Client: The target is a Kazal-like domain-containing protein from Phyllobacteriaceae, possibly just one domain of it: MQYQPVCARRGGDRQTFANACLAEREGYRIVRDGPCRDGGGGGGGGEPTFCTREYAPVCARRHGQVRTFPNACEARAADYRVVGDGPC

The starting minibinder has 91 residues: QNFSKKINNKLLKADQDFFNYIKDYIDPNIQDEAYDFLDDAFDRFVANGGKVKPKPKPKKKPKKGKLTFEELEYLFEAYMSEALREAEAAA

Here is the predicted structure of the unmutated complex.
Amino acid sequence: MQYQPVCARRGGDRQTFANACLAEREGYRIVRDGPCRDGGGGGGGGEPTFCTREYAPVCARRHGQVRTFPNACEARAADYRVVGDGPC
Amino acid sequence: QNFSKKINNKLLKADQDFFNYIKDYIDPNIQDEAYDFLDDAFDRFVANGGKVKPKPKPKKKPKKGKLTFEELEYLFEAYMSEALREAEAAA
């Protein structure tokens, strides 16, 4: 299976990609093996980011981007910081 | 300190607007660090209920690509403080 997540950045955006090929295709530079960590994201060198499929939406922000995530774990895996329960 | 949902939404919009405004002033070599710093500054602003220590205004105008973190913090706190005042007046 091709799921070997990496954390990658492009400018002010840092997010986890399912694999390095996807990150590079979108113009992102890989900054660590494994999912993003610190500041609310999951870590590749530490505990793995494995989110349940729970639907408990949250509003989260990162570097001037505000997004709704299906749950807080997904927001943290993307290095987003939760700012409220429910969608944005 | 907890802000109402209406005020929080306005603060989130202001945060997005600030990033659009400031991006050309940040040295590209430190962009990721500066953006992380601003996310931390937002968290501090909200945690303190929007109460920030007065800071001396920078004596010179920042130039594109030359903004220091001290200038960045001043500008962000000033911008967010004004946005909060406007949101409270509108609420």

How does it sit?

Consultant: It binds in the model through its first two helices. On helix 1, L12 rests against the target's R61 and V83, while Q16 and F19 meet the target's loop around G64. On helix 2, Y35 and D36 meet target H63, F42 leans on target R61, and the acidic D39, D40 and D43 pair with the target's R61 or R81. Residues are the binder's unless I assign them to the target. Every structure and binding verdict here comes from computation, not experiment.

Client: What happens with N8R and D36Y?

Consultant: The modelled interface improves, and both swaps are kept. On helix 1, R8 reaches target V83, where N8 had no lasting partner. Y36 trades aspartate's hydrogen bond to target H63 for packing against it, and hydrogen-bonds to the target's R62 and D79. Greater reach may help at both positions, though the pose also shifts.

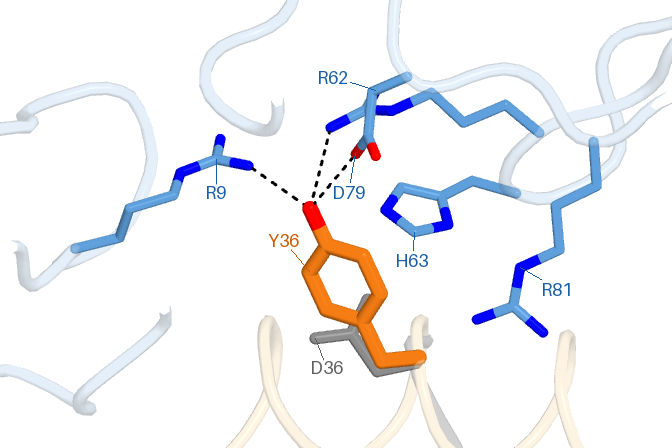
D36Y near target R62, H63 and D79, with the old binder overlaid on the new pose; the old side chain is gray, the new orange and the target's residues blue. Only one of the repeated predictions is pictured each time, with dashes for its possible hydrogen bonds; a bond that most other predictions lack is treated as absent in the text.

Client: And D32N with E33L, on helix 2?

Consultant: This variant is expected to reduce affinity. D32 only grazes the target's R9 and G11, and N32 loses even that, while position 33 has no regular partner either way. Removing negative charge near an arginine-rich surface may be the cost.

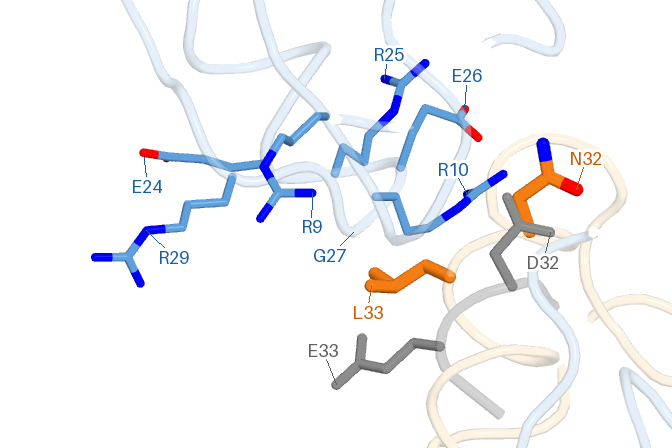
D32N and E33L with target R9, R10, R25 and R29.

Client: What about L12K, F19N and F42Y?

Consultant: The modelled interface deteriorates sharply, leaving no reliable placement. L12 lies against the target's R61, V66 and V83, F19 against target H63 and G64, and F42 against target R61. All become more polar, which probably spoils that packing, but no swap can be singled out.

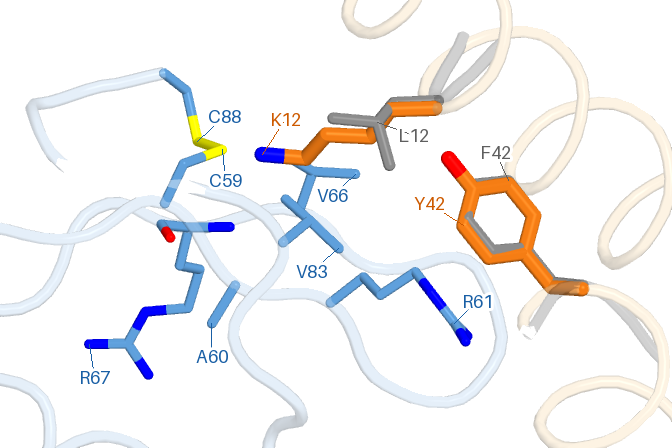
L12K and F42Y, overlaid on the earlier pose, near target R61, V66 and V83.

Client: How do N29D and D40R fare?

Consultant: They are expected to reduce affinity greatly, and the binder's position becomes uncertain. N29, in a loop, has no stable contact to lose. D40 forms a salt bridge with target R81, so arginine there could turn attraction into repulsion.

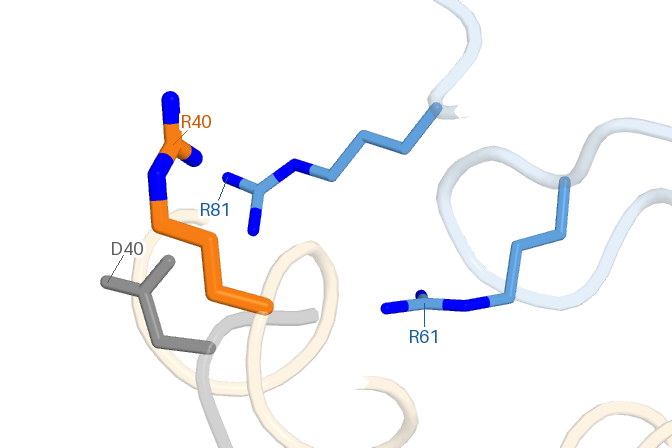
D40R, overlaid on the earlier pose, beside target R61 and R81.

Client: Suppose the swaps are E33Y and F42L?

Consultant: The modelled interface deteriorates. Y33 gains only a glancing touch on target E24. L42 still meets target R61, perhaps less well than a flat aromatic ring does, but the contacts give no clear explanation.

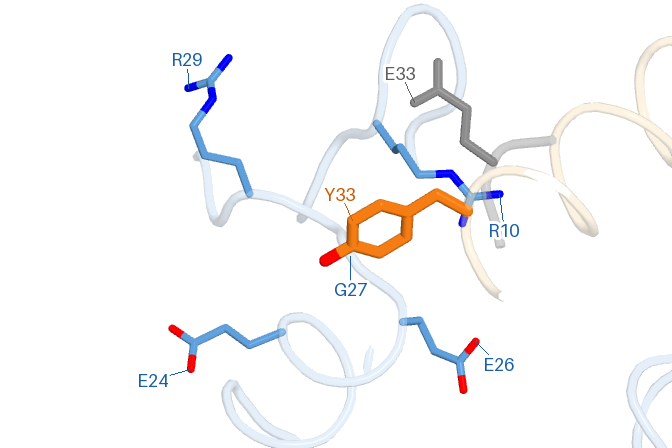
E33Y with target R10, E24, E26 and R29.

Client: What of F19Q with Y36D?

Consultant: That pair is expected to reduce affinity. Q19 stays against target H63 and hydrogen-bonds to the backbone of target G64. D36 recovers its bond to target H63 but gives up tyrosine's bonds to the target's R62 and D79, while D39 loses a bond to that histidine. The new polar contacts apparently cannot replace what the rings supply.

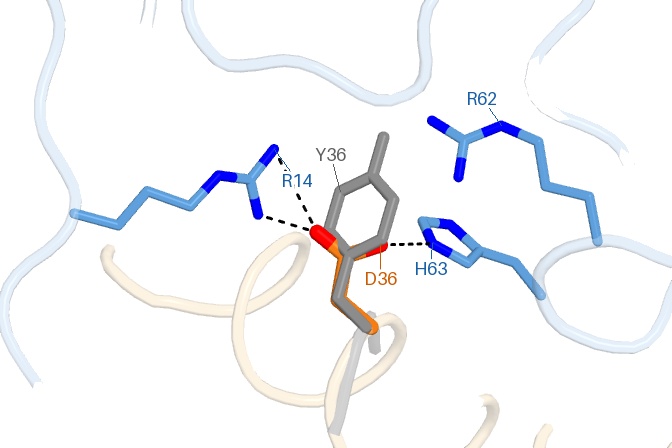
Y36D near target R14, R62 and H63, with the old binder overlaid on the new pose.

Client: And D15E, D40Q and F69L together?

Consultant: They are expected to enhance affinity, making this the best design so far. On helix 1, D15 only brushes the target's R61 and G64; the longer E15 settles against both and forms a salt bridge with the arginine. Q40 gives up the bridge to target R81, and L69 on helix 3 gains contact with target R29.

Elsewhere, N29, D32 and E33 engage the target's strands at R9 and V31, and Y36 now lies along the target's I30 to D33. The credit belongs to the combination.

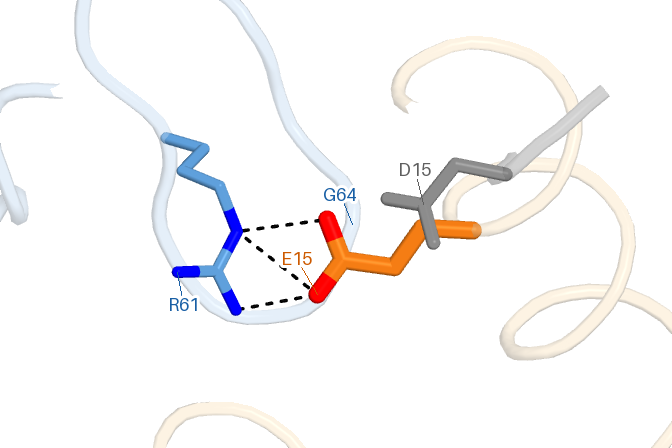
D15E beside target R61 and G64.

Client: What do Y35K and D43W do?

Consultant: The modelled interface deteriorates badly, with no dependable docking. Y35 rests on target H63, and D43 bridges the target's R61 and R81. Adding a positive charge and replacing that acid with a bulky ring probably suits these arginines poorly.

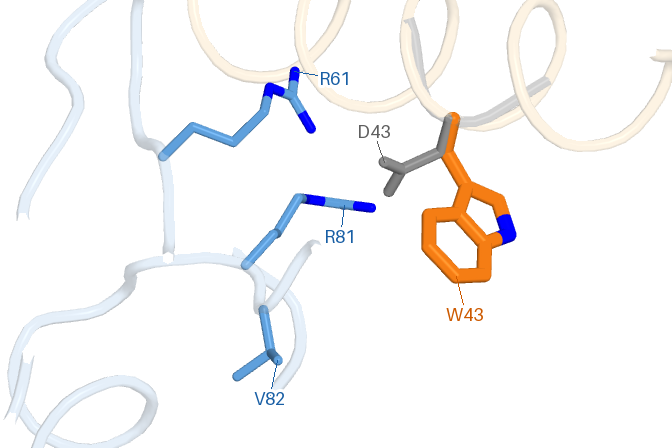
D43W, overlaid on the earlier pose, near target R61, R81 and V82.

Client: How about E15D, Y36D and K60F?

Consultant: These are expected to reduce affinity substantially, and no trustworthy pose emerges. Shortening E15 may break its bridge to target R61, while aspartate is unlikely to cover the target's I30 to D33 as tyrosine does. K60, in a loop, has no regular contact beforehand.

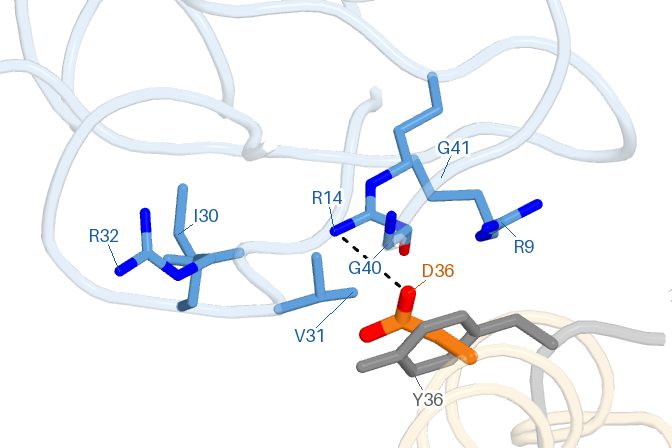
Y36D with target R9, R14, I30, V31 and R32.

Client: And D43E with L69Y?

Consultant: Here the modelled interface deteriorates severely, and the binder cannot be placed with confidence. E43 keeps the charge, but its extra length may misalign the bridges to the target's R61 and R81. Alternatively, tyrosine may fit poorly where L69 meets target R29.

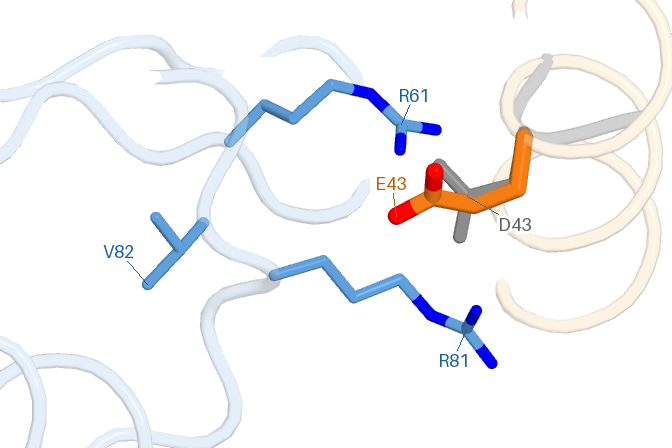
D43E, overlaid on the earlier pose, near target R61, R81 and V82.

Client: What comes of Q31D and Q40E?

Consultant: The variant is expected to reduce affinity by a wide margin. On helix 2, D31 gains a faint touch on target G11, and E40 restores a salt bridge to target R81. However, Y36 returns to its earlier partners, and contacts with the target's R9 and V31 are lost. An added bridge seems not to repay a disturbed hold on those strands.

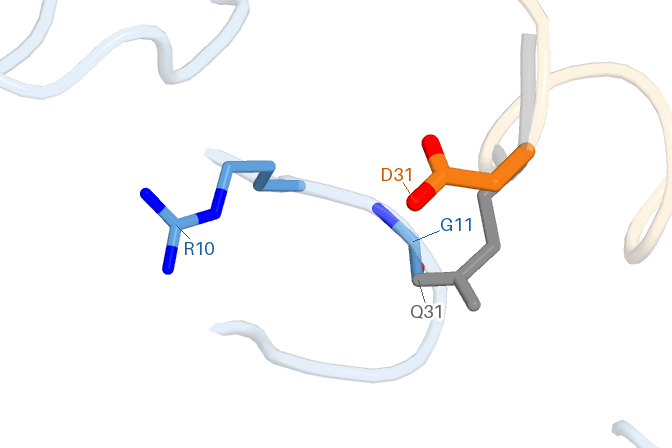
Q31D near target R10 and G11, with the old binder overlaid on the new pose.

Client: What about Y35N and L38W?

Consultant: The modelled interface deteriorates steeply, and no convincing arrangement remains. Asparagine removes the ring that rests on target H63. L38, also on helix 2, only skims target R61, and tryptophan might crowd either the interface or the binder's own helices.

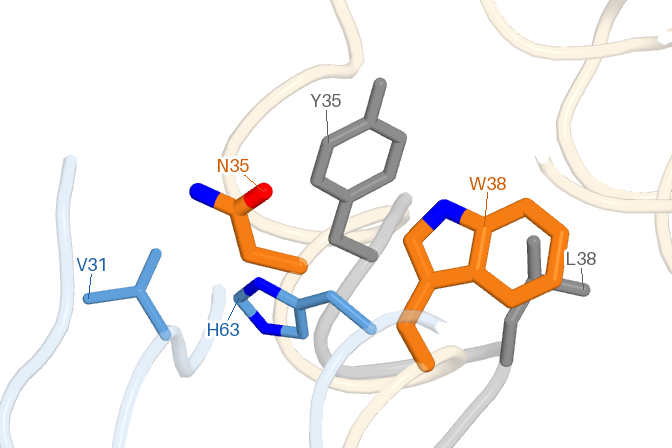
L38W and Y35N, overlaid on the earlier pose, near target V31 and H63.

Client: And L12F with Y36H?

Consultant: They are expected to reduce affinity markedly, leaving the pose unresolved. Phenylalanine may be too bulky for leucine's place against the target's R61, V66 and V83. Histidine is shorter than tyrosine and may miss its hydrogen bond to target D33.

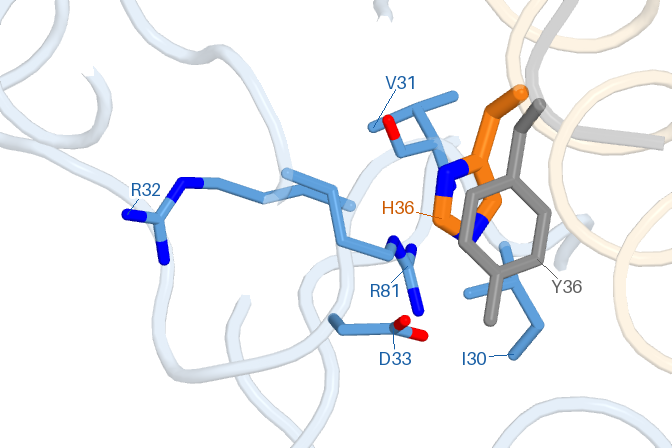
Y36H with target I30, V31, R32 and D33.

Client: How do D32E and F37L compare?

Consultant: The modelled interface improves, and both carry forward. D32 already touches target V31 and bridges target R9. E32 keeps those contacts, lies against that arginine and adds a salt bridge to target R14. Longer reach is a plausible reason, although L37, which like F37 has no steady target partner, could contribute indirectly.

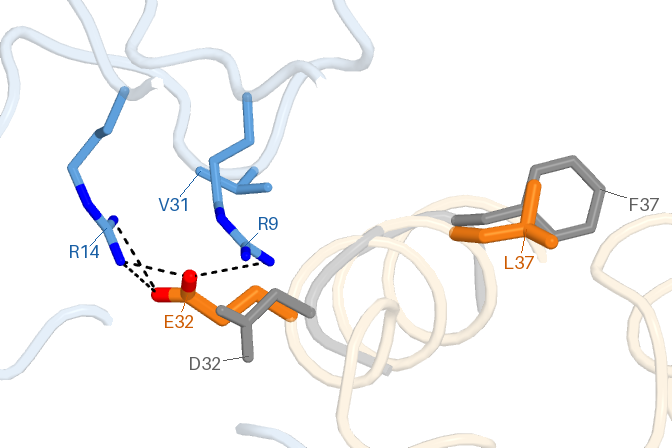
D32E and F37L with target R9, R14 and V31.

Client: What follows from E15N and D39S?

Consultant: This variant is expected to reduce affinity heavily, and it has no credible placement. Both acids form salt bridges with target R61, and D39 also hydrogen-bonds to the backbone and side chain of target H63. Shorter, neutral side chains probably cannot sustain that network.

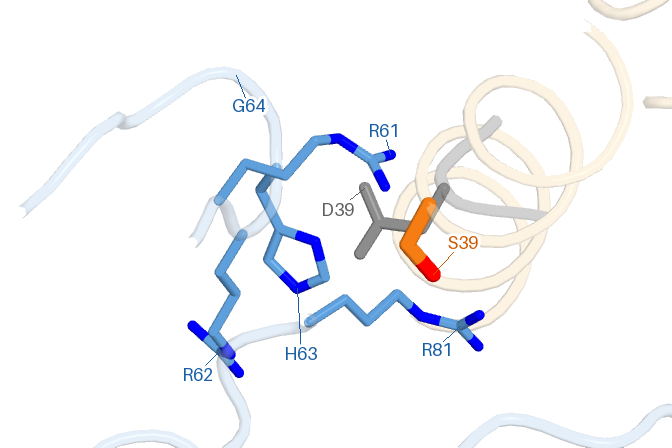
D39S, overlaid on the earlier pose, near target R61, H63 and R81.

Client: And E33A with L69F?

Consultant: The modelled interface deteriorates considerably. In the best design so far, E33 bridges target R9 and lies against the target's R29 and V31, with L69 also on target R29. The variant shifts, taking A33 and F69 to the target's Y3 and A18. Glutamate and leucine may together hold the binder in register.

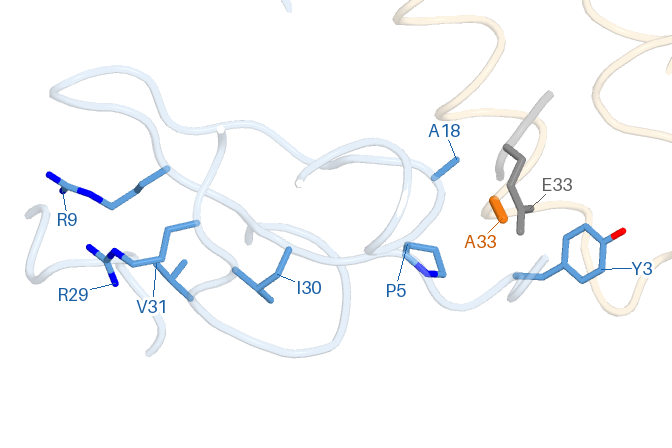
E33A with target Y3, P5, R9, A18, R29 and V31.

Client: What about F19Q with Y36N?

Consultant: The pair is expected to reduce affinity strongly, with no settled pose. It removes the rings covering the target's H63 and G64 and its I30 to D33 stretch. Smaller amides likely offer too little packing surface.

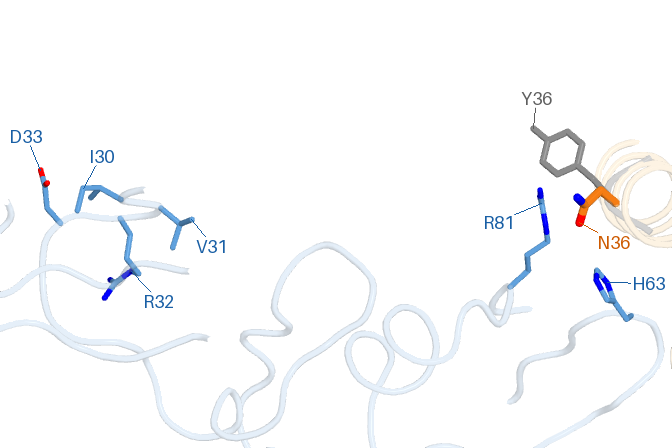
Y36N with target I30, V31, R32 and D33.

Client: And F19Q with Q40R?

Consultant: The modelled interface deteriorates. Q19 keeps contact with target H63 and bonds to the backbone of target G64, but E15 loses its packing on that glycine. Where Q40 lightly touches target R81, R40 brings a like charge close, which is probably unfavorable.

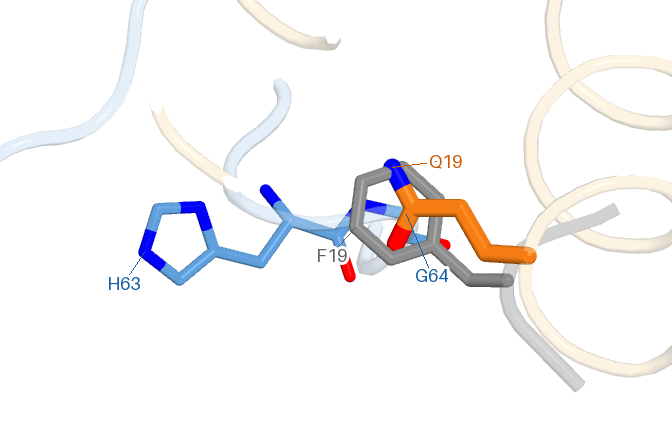
F19Q beside target H63 and G64.

Client: Which design is best overall?

Consultant: The one carrying N8R, D15E, D32E, D36Y, F37L, D40Q and F69L. It is expected to enhance affinity greatly over the start, and its interface is predicted with confidence: QNFSKKIRNKLLKAEQDFFNYIKDYIDPNIQEEAYYLLDQAFDRFVANGGKVKPKPKPKKKPKKGKLTLEELEYLFEAYMSEALREAEAAA

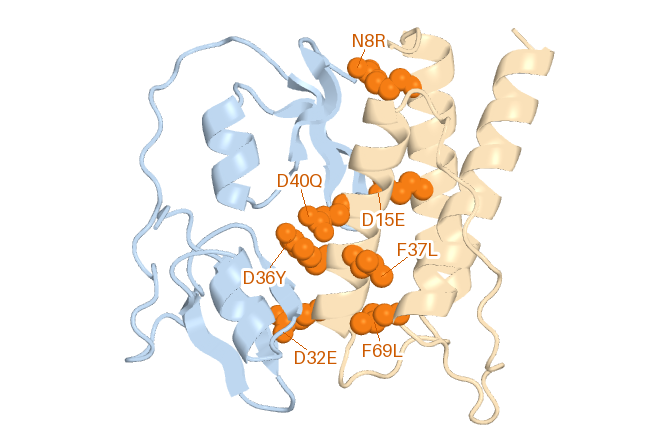
The final complex, with the target pale blue, the binder pale orange and side chains that differ from the start as orange spheres.

Client: So what does this target want from a binder?

Consultant: The predictions favor acids of the right length facing its arginines. That means aspartates at 39 and 43 by the target's R61 and R81, glutamate at 15 for target R61, and glutamates at 32 and 33 for target R9, with E32 also reaching target R14.

Around those charges they favor close packing: leucine at 12 against the target's V66 and V83, aromatic rings at 19 and 35 around target H63, phenylalanine at 42 on target R61, and tyrosine at 36 along the target's I30 to D33. R8 and L69 extend the contact to the target's V83 and R29.

They disfavor replacing those rings with small polar residues, neutralizing the central acids, adding bulk at 12, 38 or 43, and placing arginine at 40. More acid is not always favored either, since neutral glutamine serves at 40. Because the swaps come in groups, each single-position preference remains an inference.